# Substitutions in a minibinder against a gammaproteobacterial lipoprotein

The target, a lipoprotein from Gammaproteobacteria (possibly one domain of it): MKYIASSLLLACCSFSAFSATPIDIKTVPEIMQAFEKPEIYRKRTVTLGRLPQSVEIGQQFPTYVSDGKGGYKLETTNRVTDNVIVARMPFAVAGNIYNEWLIPKDKWQETYGELPTSTKFERFKRIKTIQAIKIDERILKLLNSQDGKTATIAVSWDPKGMQVFKNGYLAEREYGIAPEEMQQNYERIK

The starting binder, 65 residues long: MLVKIDLSKIKKIELDGEYELNDSEYYKIATVYYDDNGELKELNIQGLFKNKADAYEFVRDYYGK

Computed backbone of the complex, before any changes:
């Protein structure tokens, strides 16, 4: 196990067998080099999209979310501009209430390739892809795996890091995707 | 104006609204905590999230700077 020498002083006692500290994969040159020739995946999800109606421009737009009990609640409102797309999940939150949100046109175009052309919801498939590399024994060793099957990487949203798995993937130089999740929710493009 | 989030400023993601679909477990709600000029803010989103990375991808694709 190689790490910065100052960590040796963490144990007043003589042993410091410990779970691996989450490794920021951006600091591992061999992993960053592997991302120069990544596998390419695309998430299978479909989203509904439309242009704002003229009467909506300048108005507050409600985003409803599930209340966890079969109902819904108002999460937030945002002002509608002529620079957004209205997005919708294809299934209702409750009754005839849908989760809908506003997306800047440039983010929509990056994700779906085309803008909606009317005020009626249309179905859009993602064109945005992710870069991934498969986690094999070599990658696990670079991530200081203790069991040869899992490792912990640093992510911005959890100081405890994120567990990654043999035969899973490192994605976008930032996070992991489990093997079954990749198989179920993504399609390989290259 | 629409919230735009510096992805490097995301501090925490919490999932809620457990939901089972076809023998797989999902979460319908995510709360994304982020720093905005020294103030901790929340964004609540709904979708069908397998895990926190799904919610992170959602923020990246729709709210990212």

All structures and binding effects here were computed; none were measured.

In the starting model, the binder's helix lay against target aromatics W101, Y112, W157 and Y175, among the charged K43, R126, K128 and D158. Its fourth strand met target V65, S66, E75 and N99. Each mutant was built on the baseline, the best design so far, and compared with it.

## 1. Q46N

Given Q46N, the binder was predicted to bind worse. On the fourth strand, glutamine had packed against target V65 and N99 and hydrogen-bonded to the backbone of S66. Asparagine kept the packing but lost the bond, probably because it is one carbon shorter.

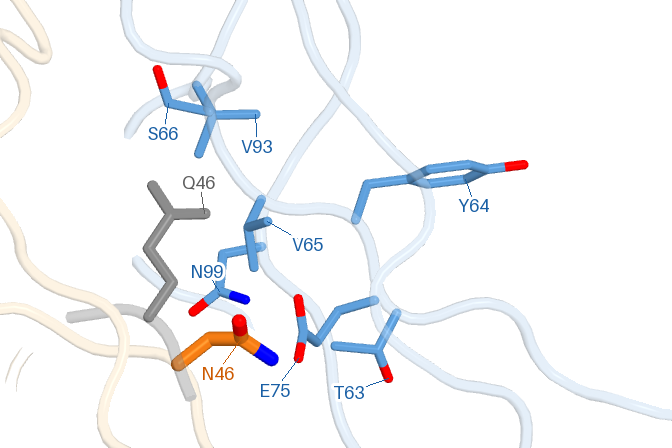
Q46N near target V65, S66 and N99, with the old side chain gray, the new one orange and target residues blue. Each close-up shows one of several predicted models, with close polar atoms joined by dashes; a bond that most other predictions lack is treated as absent in the text.

## 2. Y62E

Engineered into the baseline, Y62E tightened predicted binding. The helix tyrosine had rested against target W101, I103 and Y112, hydrogen-bonding to Y112. Glutamate gave up I103 but kept the other contacts, adding a hydrogen bond to W101 and a salt bridge with R126. Aromatic neighbors can be polar partners too: the tryptophan NH and tyrosine hydroxyl both donate hydrogen bonds, which plausibly suited a carboxylate. Y62E was carried forward.

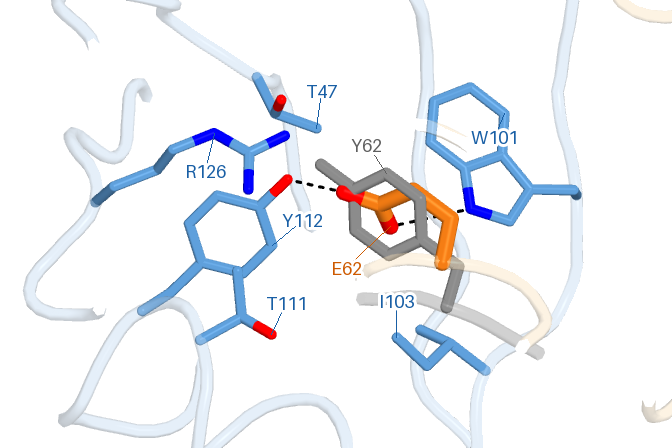
Y62E with target W101, I103, Y112 and R126.

## 3. K52L

When K52L was modeled, the complex was destabilized. This helix lysine had lain against target W157 while forming a salt bridge with D158. Leucine preserved only the packing, suggesting that the charge mattered, although the bridge from binder E62 to target R126 also disappeared.

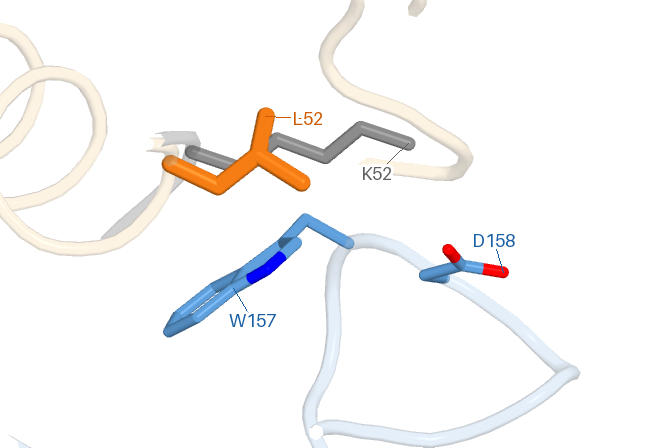
K52L beside target W157 and D158.

## 4. V3N + S24Q

The predicted interaction of V3N + S24Q lost strength against the baseline. Binder V3, in a loop, had grazed target N78, and asparagine found no lasting partner. On the third strand, S24 had only brushed target Q184, whereas glutamine packed against it and formed a hydrogen bond. These contacts did not explain the decline, and neither substitution was tested alone.

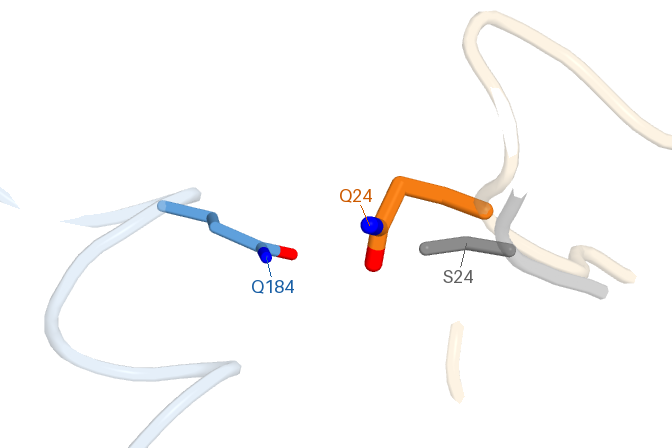
S24Q next to target Q184.

## 5. I29E + G64S

With I29E + G64S, computed affinity increased. On the third strand, glutamate retained isoleucine's packing against target S66 and added a hydrogen bond to it. Near the binder's C-terminus, serine hydrogen-bonded to target K107, which glycine had scarcely reached in the baseline. Either polar contact could have helped, and the pair was carried forward together.

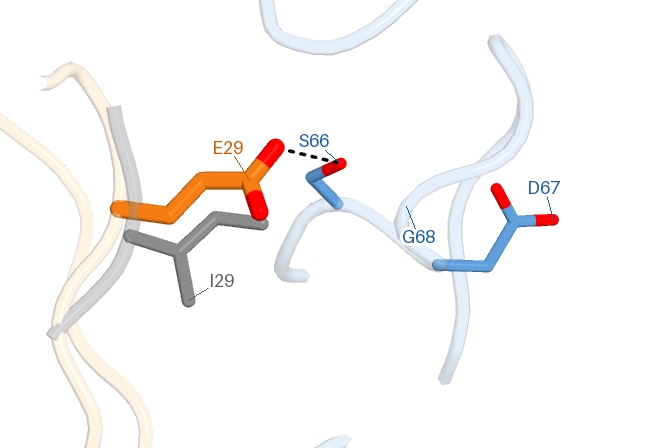
I29E with target S66, D67 and G68.

## 6. I13V + A53Q

The predicted effect of I13V + A53Q was much weaker binding. On the first strand, valine still packed against target W157 and gained a backbone hydrogen bond with it. In the helix, glutamine kept alanine's contacts with target W157, M162 and Y175 and added a hydrogen bond to Y186. Meanwhile, binder N44 and Q46 lost packing against target V65 and S66, respectively. A larger residue at 53 may have shifted the binder, but the paired substitutions left the cause uncertain.

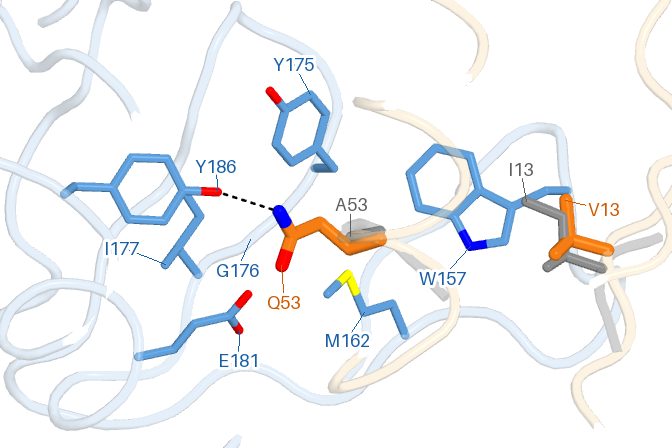
A53Q + I13V among target W157, M162, Y175 and Y186.

## 7. N51L + F58K

Given N51L + F58K, the binder was expected to bind far worse. Leucine, in the loop before the helix, lost asparagine's hydrogen bond to target E181. Helix residue F58 had packed against target M89 and W101; lysine instead hydrogen-bonded to N99, and the binder adopted a different pose. A charge probably suited that hydrophobic patch poorly, though the loop substitution may have contributed.

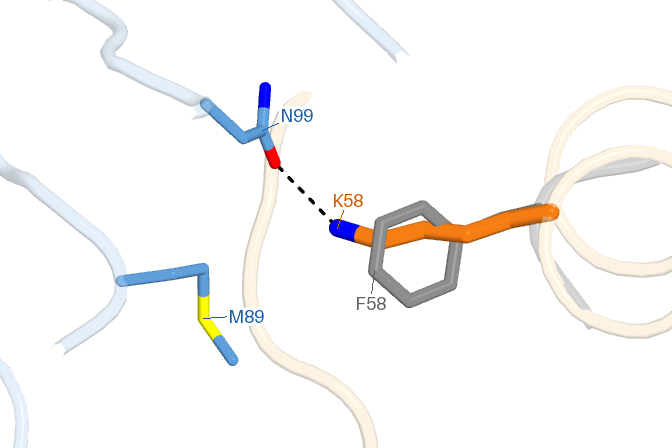
F58K with target M89 and N99, the old binder superimposed on the new pose.

## 8. Q46M

Introduced into the baseline, Q46M left predicted binding about the same. By now, glutamine packed against target V65, S66, V93 and N99 without its original hydrogen bond. Methionine, similar in length and also uncharged, touched the same residues, so the amide appeared dispensable. The baseline kept glutamine.

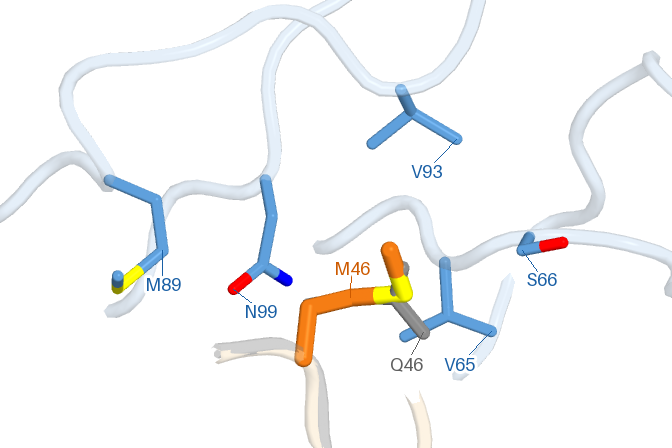
Q46M among target V65, S66, V93 and N99.

## 9. Q46R

When Q46R was modeled, the complex was strongly destabilized. Arginine kept the packing against target V65 and made a backbone hydrogen bond to N99, but no longer packed against S66, V93 or N99. Binder A53 also lost contact with target M162. The partly hydrophobic site that accepted methionine probably could not accommodate a long, charged side chain, which formed no salt bridge there.

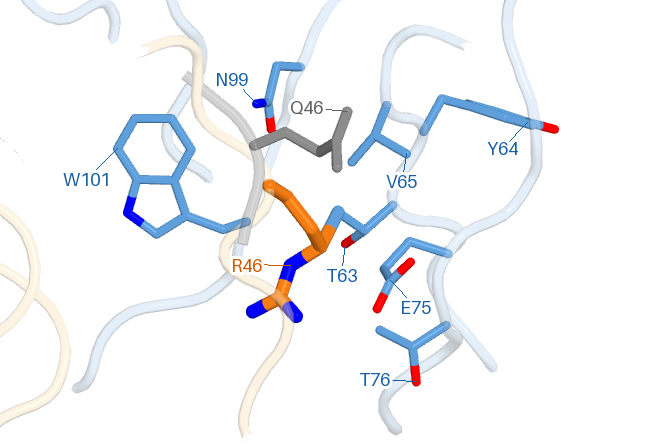
Q46R with target V65, E75 and N99, the old binder superimposed on the new pose.

## 10. N44K

The modeled interaction of N44K kept roughly the baseline's strength. This fourth-strand asparagine had packed against target V65 and E75, hydrogen-bonding to E75 through both backbone and side chain. Lysine retained the backbone bond and E75 packing, but exchanged V65 for target K73, bringing like charges together. The side-chain bond thus seemed replaceable. The baseline was unchanged.

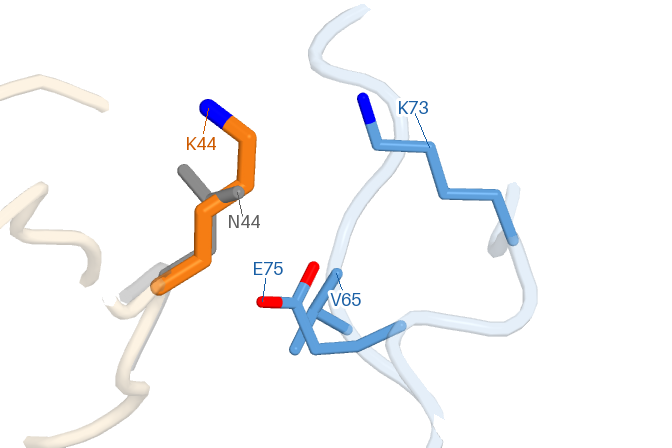
N44K near target V65, K73 and E75.

## 11. N44F

With N44F, computed affinity fell sharply. Phenylalanine still packed against target V65 and E75, but all hydrogen bonding to E75 vanished, and binder Q46 lost contact with target V93. Since flexible lysine had preserved the backbone bond, the rigid ring may have displaced the strand from that anchor.

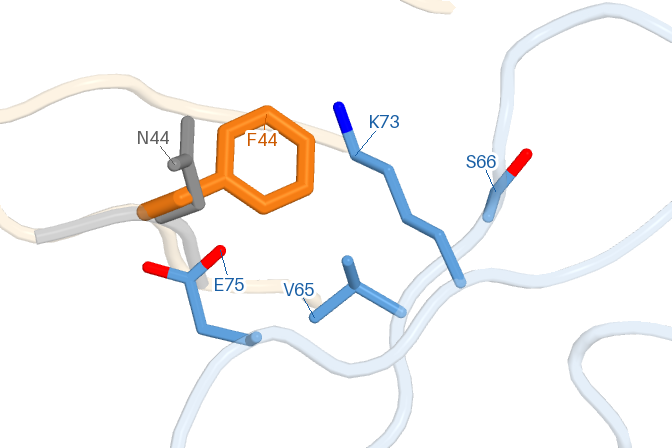
N44F with target V65, S66, K73 and E75.

## 12. A53I + Y56W

The expected effect of A53I + Y56W was far weaker binding. Isoleucine kept target M162 and Y175 but lost W157. One helical turn along, tryptophan kept W157 and Y175 but lost tyrosine's packing and hydrogen bond with target E174. Binder N44 also lost its backbone bond to target E75. Added bulk may have spoiled the helix's fit, though neither substitution could be blamed individually.

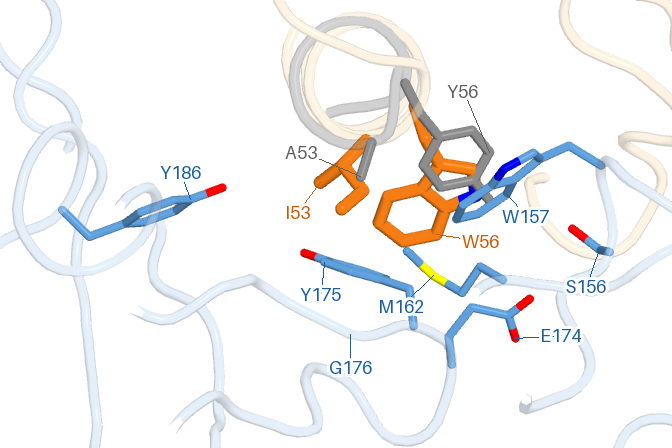
A53I + Y56W against target W157, M162, E174 and Y175.

## 13. Y56D

Given Y56D, the binder was predicted to bind far worse. No reliable pose emerged, so the new contacts were unknown. Aspartate removed the ring that had packed against target W157 and Y175, and would put negative charge near E174, formerly a hydrogen-bond partner. Both changes were plausible causes.

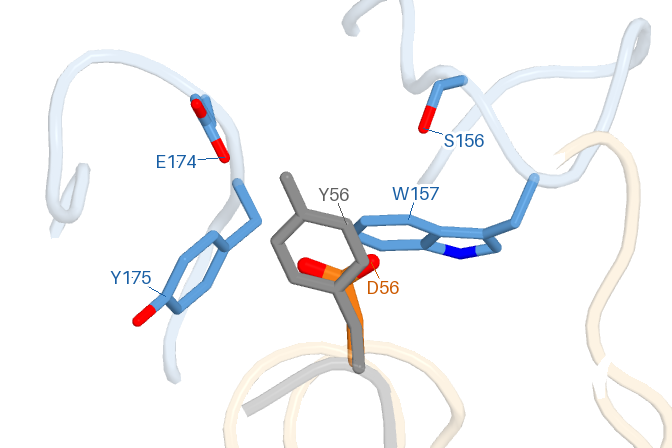
Y56D with target W157, E174 and Y175, the mutant superimposed on the earlier design's pose.

## 14. D61W

Engineered into the baseline, D61W greatly loosened predicted binding. The helix aspartate had formed salt bridges with target R126 and K128, while packing against T111 and bonding to it through the backbone. The mutant could not be placed with confidence. Presumably a bulky, neutral ring was a poor substitute for a small acid in this basic patch.

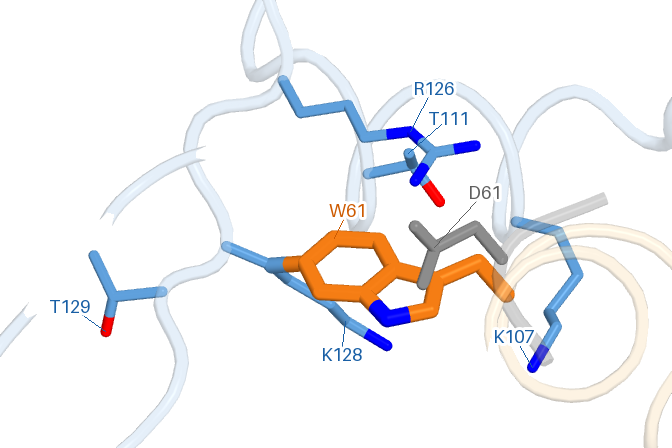
D61W near target T111, R126 and K128.

## 15. Q46Y

When Q46Y was modeled, the complex was stabilized. Tyrosine kept glutamine's packing against target V65, S66, V93 and N99, extended it to F91, and hydrogen-bonded to the backbone of A92. Taken with asparagine, methionine and arginine, this suggested that the site favored an uncharged side chain with enough reach, especially a ring with a polar tip. Q46Y was carried forward.

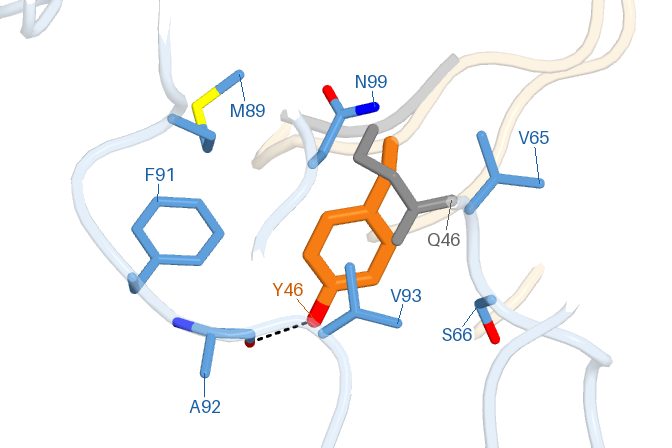
Q46Y among target V65, S66, F91, A92, V93 and N99.

## What this target wants from a binder

The best design combined I29E + Q46Y + Y62E + G64S. Its modeled interface was confident, and it was predicted to bind far better than the starting binder.

Its sequence: MLVKIDLSKIKKIELDGEYELNDSEYYKEATVYYDDNGELKELNIYGLFKNKADAYEFVRDEYSK

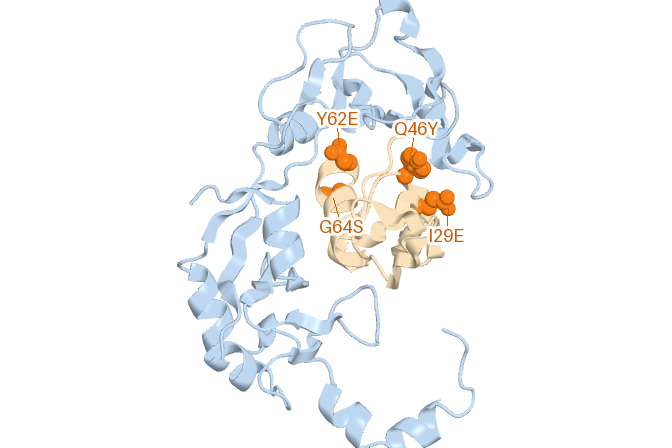
The final complex, with the target pale blue, the binder pale orange and side chains that differ from the start shown as orange spheres.

Along the binder's helix, the predictions favored complementary charges: lysine at 52 for target D158, aspartate at 61 for the basic patch around R126, and glutamate at 62 for R126, W101 and Y112. They also favored tyrosine at 56, against target W157, E174 and Y175. Paired substitutions gave more tentative support to a small residue at 53, asparagine at 51, and phenylalanine at 58 against target M89 and W101.

On the fourth strand, the predictions favored tyrosine at 46 and a residue at 44, such as asparagine or lysine, that preserved the backbone bond to target E75. Glutamate at 29 and serine at 64, facing target S66 and K107, were supported only as a pair.

The choices to avoid, by these predictions, were asparagine or arginine at 46, phenylalanine at 44, aspartate at 56, and hydrophobic replacements for the charges at 52 and 61. Extra hydrogen bonds did not guarantee better predicted binding, so each is best judged alongside what the rest of the interface gives up.